Researcher: The target is a DUF3887 domain-containing protein from Flavobacteriales, possibly just one domain of it: MKTSIKILALMLMMITSCDMNTRLTTTELTEQVQEHILEKWEELYSEEELDEVELKSFILVHKSDNEYSGVLETIEYGEEYSYTVSVIYDGEYFSWEILY

The starting design is an antibody Fv: VH: EVQLQQSGPELVKPGASVKISCKASGYTFTGAFMNWVKQSHGKNLEWIGLIIPSSGYTRYNQKFKGKATLTVDKSSRTAYMELLSLTSEDSAVYYCARQRPAIPGLDVWGAGTTVTVSS VL: DIQMTQTTSSLSASLGDRVTISCRASQDIRNVLHWYQQKPDGTVNLLIFYTSSRASGVPSRFSGSGSGTDYSLTISNLEQEDIATYFCQQTFTYPATFGGGTKLEIK

How does it sit?

Modeller: All structures and binding outcomes here come from computation, not measurement. Numbering runs sequentially along each chain. Binder residues carry VH or VL, and unlabelled ones are the target's.

CDR-H3 lies centrally, with VH Arg100 forming a salt bridge to Glu76 and VH Ile103 against Tyr83, Ile98 and Tyr100. VH Phe33 and VH Ile52 rest against Glu49 and Tyr77. The light chain reaches the helix bearing Lys40, Glu43 and Leu44, and also touches Tyr100.

Researcher: What does VH Gly31Ser do in CDR-H1?

Modeller: It is predicted to bind better. Glycine only grazes the target, whereas serine lies against Glu79 and hydrogen-bonds to Tyr81. A small hydroxyl seems to suit this polar edge, and the mutation is kept.

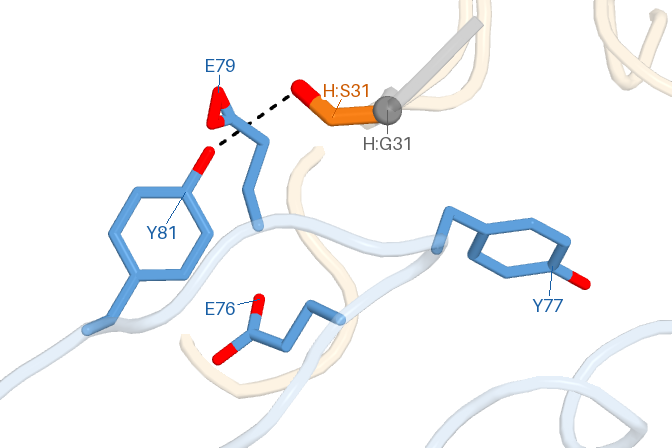
VH Gly31Ser near Glu79 and Tyr81, with the old side chain gray, the new one orange and target residues blue. The close-ups each come from a single predicted structure, whose polar contacts are dashed; the text counts only contacts that most of the models share.

Researcher: And VH Ser31Arg/VL Ala55Asp?

Modeller: A large predicted loss, with no reliable bound arrangement. VH Ser31 gives up its bond to Tyr81, and CDR-L2 gains a charge where VL Ala55 skimmed Tyr100. This mutant alone cannot tell us which mutation is responsible.

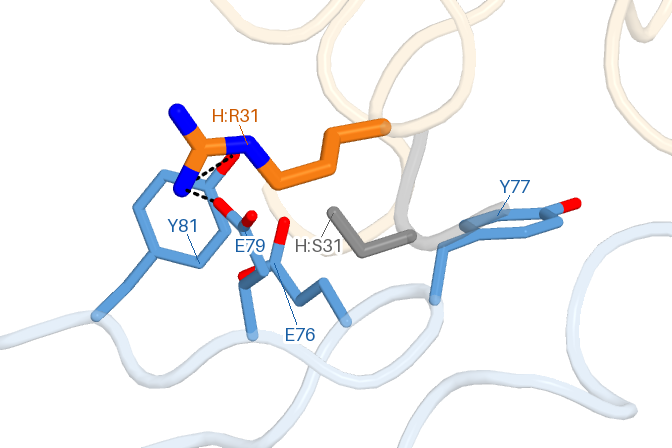
VH Ser31Arg with Glu76, Tyr77, Glu79 and Tyr81.

Researcher: What about VH Ile103Val?

Modeller: Predicted binding is about the same. The shorter valine stays against Tyr100 but lets go of Tyr83, a contact that appears dispensable here. Isoleucine stays.

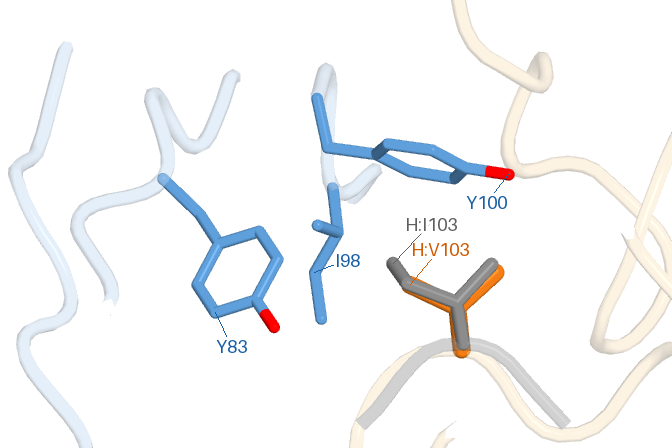
VH Ile103Val beside Tyr83, Ile98 and Tyr100.

Researcher: How does VH Leu50Lys fare in CDR-H2?

Modeller: It brings a predicted gain. Leucine hardly reaches Glu49, while lysine forms a salt bridge with it. VH Arg59 loses its own bridge to that glutamate, and VL Tyr94 loses packing there, so lysine may simply be the better-placed partner. It joins VH Ser31 in the best design so far.

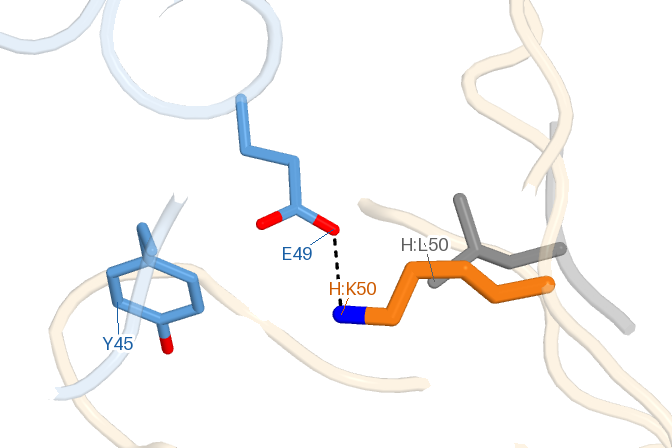
VH Leu50Lys near Tyr45 and Glu49.

Researcher: And VH Tyr57Ser, in the same loop?

Modeller: No real change is predicted. The ring's contact with Glu48 becomes a hydrogen bond from serine, apparently an even trade. Tyrosine is retained.

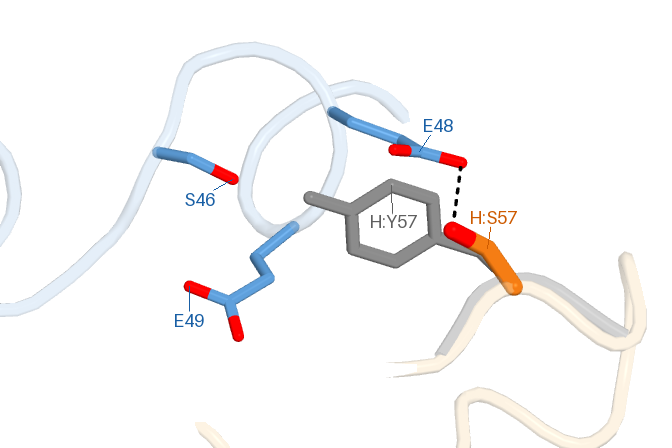
VH Tyr57Ser with Ser46, Glu48 and Glu49.

Researcher: What happens with VL Ser53Thr in CDR-L2?

Modeller: Predicted binding holds level. Serine hydrogen-bonds to the backbone of Ile98, while threonine bonds to and leans on Glu97. Nearby light-chain contacts with Trp96, Ile98 and Tyr100 drop away, perhaps cancelling any benefit. We keep serine.

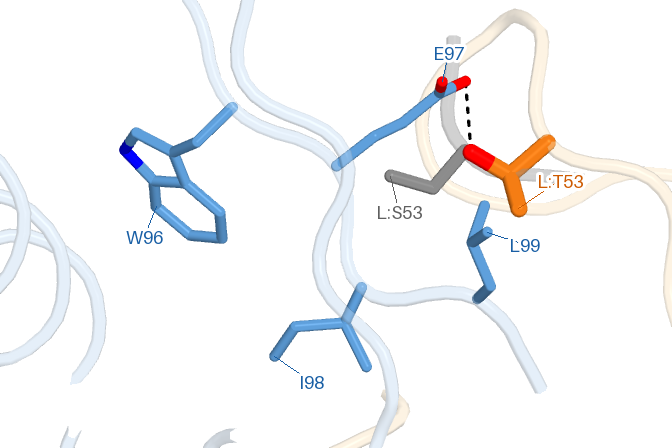
VL Ser53Thr alongside Trp96, Glu97, Ile98 and Leu99.

Researcher: What of VH Arg100Tyr?

Modeller: It is predicted to bind far worse, and no convincing complex emerges. The arginine pairs with Glu76, lies against Tyr81 and Tyr83, and hydrogen-bonds to Tyr83 and Tyr100. Tyrosine has neither the charge nor the flexibility, which probably explains why it cannot substitute.

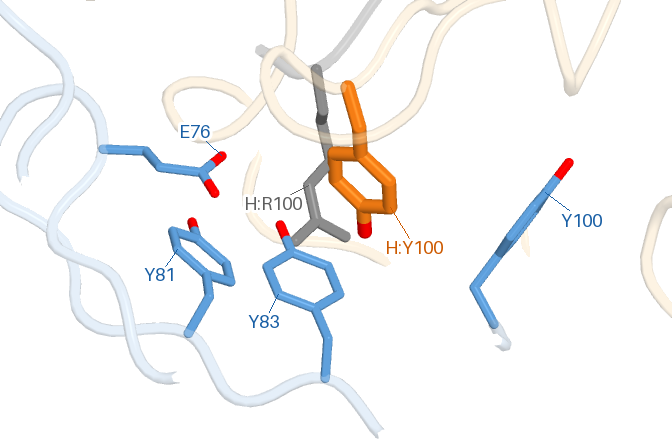
VH Arg100Tyr among Glu76, Tyr81, Tyr83 and Tyr100.

Researcher: And VH Ser31Arg by itself?

Modeller: The predicted loss is large, again without a dependable pose. This mutation is therefore enough to account for the earlier double mutant, though VL Ala55Asp remains untested alone. Despite the acidic neighbours, arginine may be too bulky for the spot beside Glu79 and Tyr81 that takes glycine or serine.

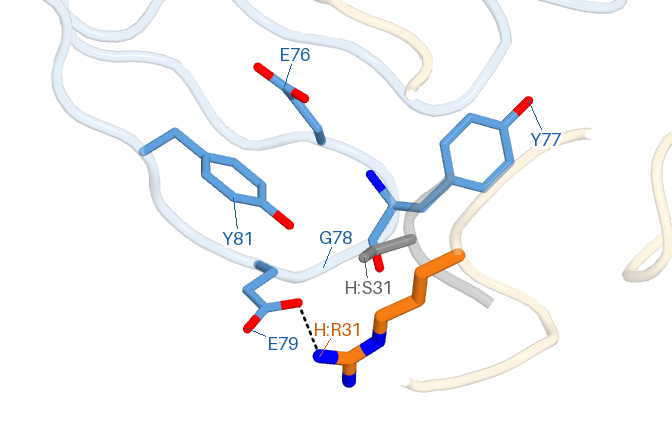
VH Ser31Arg next to Glu76, Tyr77, Gly78, Glu79 and Tyr81.

Researcher: Does VH Ser54Thr matter?

Modeller: Predicted binding barely moves. Serine brushes Glu52 and Tyr77, and threonine's extra methyl group settles against Tyr77 without evident benefit. Serine remains.

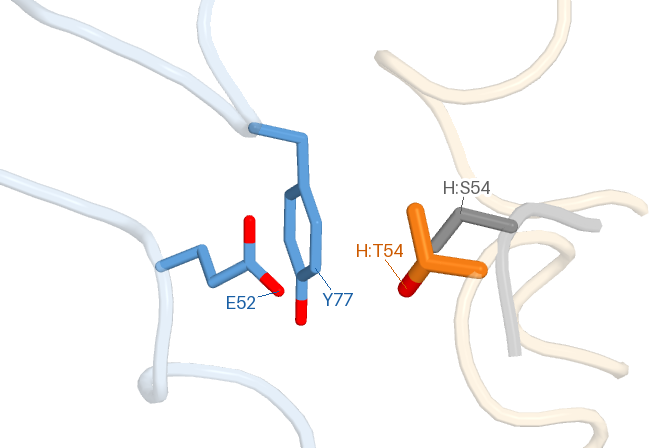
VH Ser54Thr near Glu52 and Tyr77.

Researcher: How about VH Pro104Asp in CDR-H3?

Modeller: This mutant is predicted to bind worse. Proline's contact with Leu44 gives way to a hydrogen bond with Tyr45, and VH Pro101 shifts from Glu76 and Tyr77 toward Tyr45. VH Arg59 regains its bridge to Glu49, but that does not compensate. Proline probably holds the loop in shape, and a carboxylate is a poor neighbour for leucine.

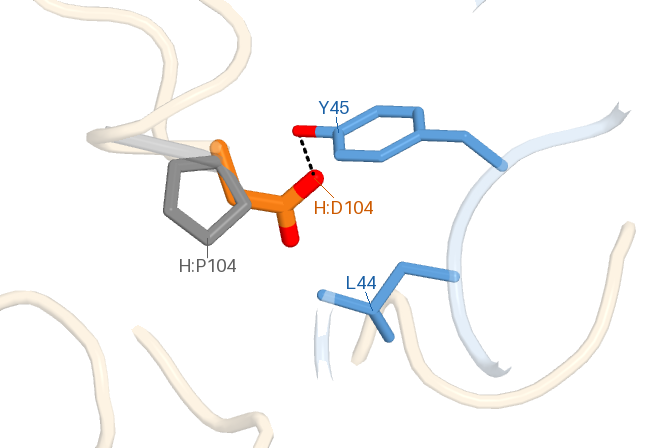
VH Pro104Asp beside Leu44 and Tyr45.

Researcher: And VL Thr51Ala?

Modeller: It is neutral for predicted binding. Neither residue makes lasting contact with the target, and the mutation is not adopted.

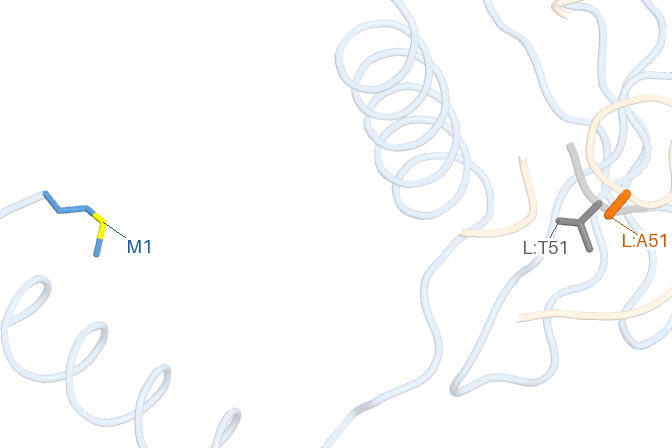
VL Thr51Ala, with the target's Met1 drawn.

Researcher: What does VH Arg98Ala do?

Modeller: The result is a large predicted loss, with no trustworthy placement on the target. The arginine hydrogen-bonds to Tyr100, but that seems too little to explain so much. Sitting at the base of CDR-H3, it may also support the loop.

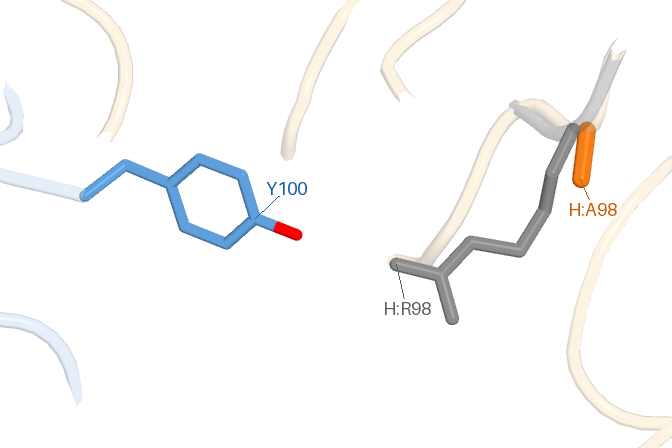
VH Arg98Ala, laid onto the earlier design's pose, with Tyr100.

Researcher: What about VL Tyr50Asp in CDR-L2?

Modeller: It is predicted to bind better. Tyrosine lies across Lys40, Leu44 and Trp96, whereas aspartate forms a salt bridge with Lys40. Matching this positive spot on an acidic target plausibly outweighs the lost packing. VH Pro104 also leaves Leu44, and VH Arg98 and VH Asp107 lose contacts with Tyr100, so that arginine's hydrogen bond appears inessential. This becomes the best design so far.

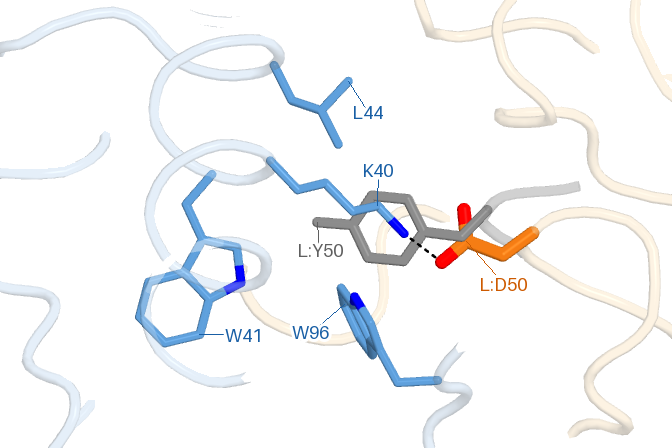
VL Tyr50Asp with Lys40, Trp41, Leu44 and Trp96.

Researcher: And VH Tyr57His?

Modeller: Predicted binding is essentially unchanged. Histidine rests against Glu48 as tyrosine does. VH Ile52 gains contact with Glu48, while VL Tyr94 loses its hydrogen bond to Glu49. The position seems tolerant, and tyrosine stays.

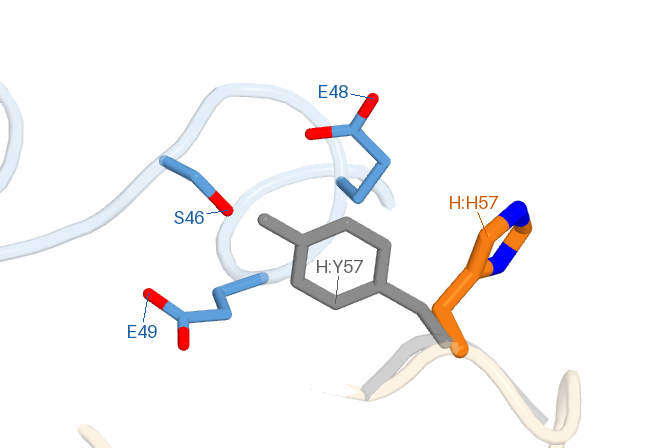
VH Tyr57His by Ser46, Glu48 and Glu49.

Researcher: How does VH Ala102Leu/VL Phe49Ile do?

Modeller: Together they give a predicted gain, and both are carried forward. VH Ala102 touches Tyr83, while leucine reaches in among Trp41, Tyr45, Val53, Thr74 and Glu76, a largely hydrophobic pocket. In the framework, VL Ile49 keeps the phenylalanine's contact with Tyr100 but drops Ile98.

Elsewhere, VH Ser54 gains a hydrogen bond to Glu52, and VH Ser31 loses its bond to Tyr81. Filling the pocket is an appealing explanation, but the credit cannot be divided between the mutations.

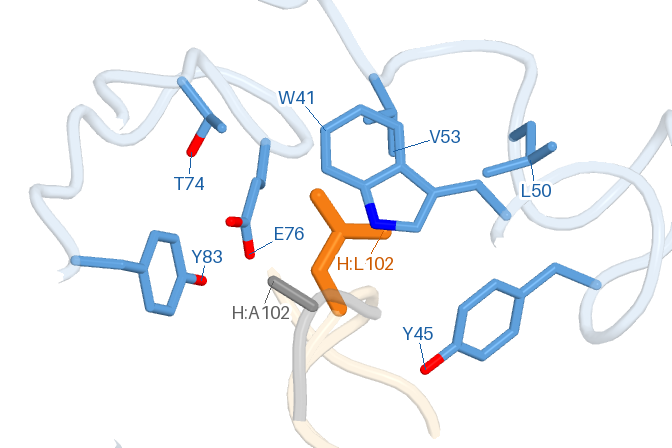
VH Ala102Leu amid Trp41, Tyr45, Leu50, Val53, Thr74, Glu76 and Tyr83.

Researcher: What happens with VH Ile52Arg in CDR-H2?

Modeller: It is predicted to bind worse. Isoleucine fits against Glu48, Glu49 and Tyr77. Arginine keeps Tyr77, forms salt bridges with Asp51 and Glu52, and hydrogen-bonds to the target's backbone. However, VH Ser54 loses its hold on Glu52 and Tyr77. Those salt bridges may not repay the disturbed fit.

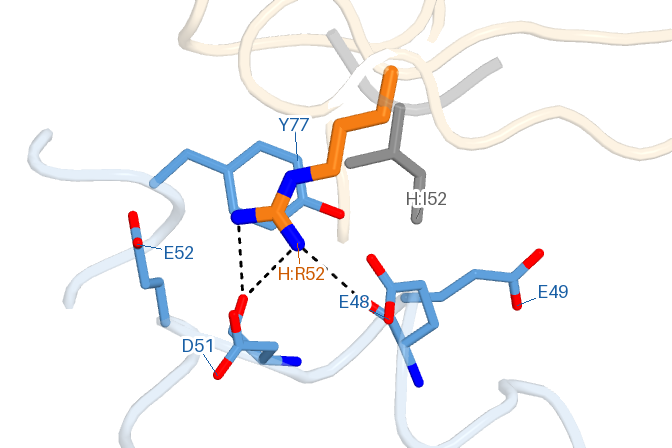
VH Ile52Arg with Glu48, Glu49, Asp51, Glu52 and Tyr77.

Researcher: And VL Phe92Met in CDR-L3?

Modeller: Neither gain nor loss is predicted. Phenylalanine only skirts Glu43 and Leu44, and methionine's closer contact with Leu44 seems to add little. It is not kept.

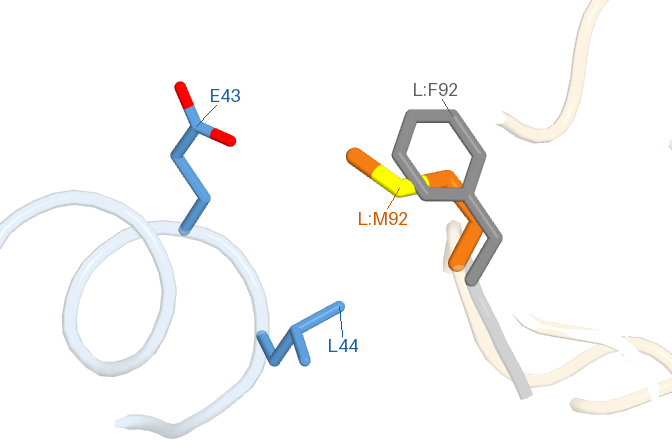
VL Phe92Met near Glu43 and Leu44.

Researcher: What about VH Leu102Gly?

Modeller: Predicted binding is far worse, and the complex no longer takes a credible pose. Glycine has no side chain for the pocket around Trp41, Tyr45 and Val53, and may also loosen CDR-H3. That supports this position's importance, without isolating leucine's advantage over alanine.

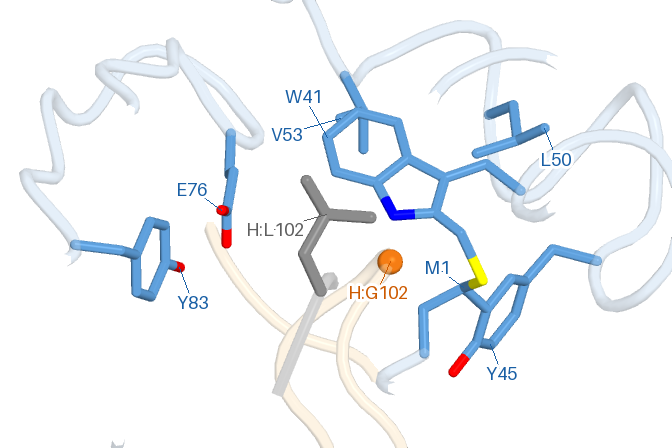
VH Leu102Gly with Met1, Trp41, Tyr45, Leu50, Val53, Glu76 and Tyr83.

Researcher: Which design is best overall?

Modeller: The one carrying VH Gly31Ser/Leu50Lys/Ala102Leu and VL Phe49Ile/Tyr50Asp: VH: EVQLQQSGPELVKPGASVKISCKASGYTFTSAFMNWVKQSHGKNLEWIGKIIPSSGYTRYNQKFKGKATLTVDKSSRTAYMELLSLTSEDSAVYYCARQRPLIPGLDVWGAGTTVTVSS VL: DIQMTQTTSSLSASLGDRVTISCRASQDIRNVLHWYQQKPDGTVNLLIIDTSSRASGVPSRFSGSGSGTDYSLTISNLEQEDIATYFCQQTFTYPATFGGGTKLEIK

It is predicted to bind far better than the start, with a confidently modelled interface. In this complex VL Asp50 lies against Tyr100 instead of bridging to Lys40, so that salt bridge is not a fixed feature.

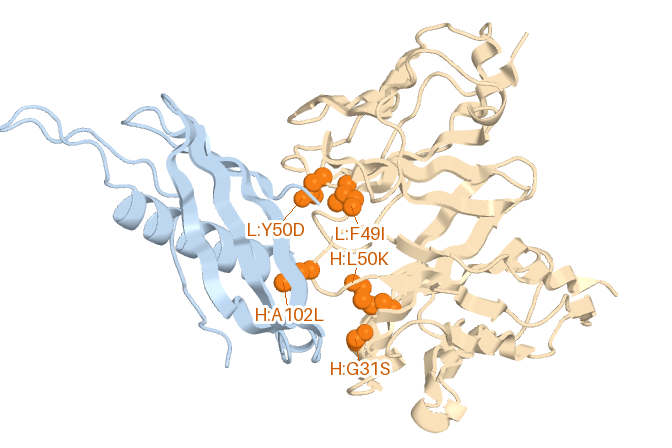
The final complex, with the target pale blue, the binder pale orange and side chains that differ from the start as orange spheres.

Researcher: So what does this target want from a binder?

Modeller: The predictions favor an interface centred on CDR-H3: VH Arg100 against Glu76 and its neighbouring tyrosines, a hydrophobic side chain such as VH Leu102 in the Trp41 pocket, and VH Arg98 and VH Pro104 retained, probably for loop shape. Around that, they favor VH Lys50 facing Glu49, a small serine at VH 31, compact isoleucine at VH 52, and aspartate over tyrosine at VL 50. VH 54, 57 and 103 and VL 51, 53 and 92 tolerate the substitutions tried.

They disfavor glycine at VH 102, aspartate at VH 104, and removing either CDR-H3 arginine. They also argue against adding arginine at VH 31 or 52: even on this acidic surface, positive charge seems to help only where it fits.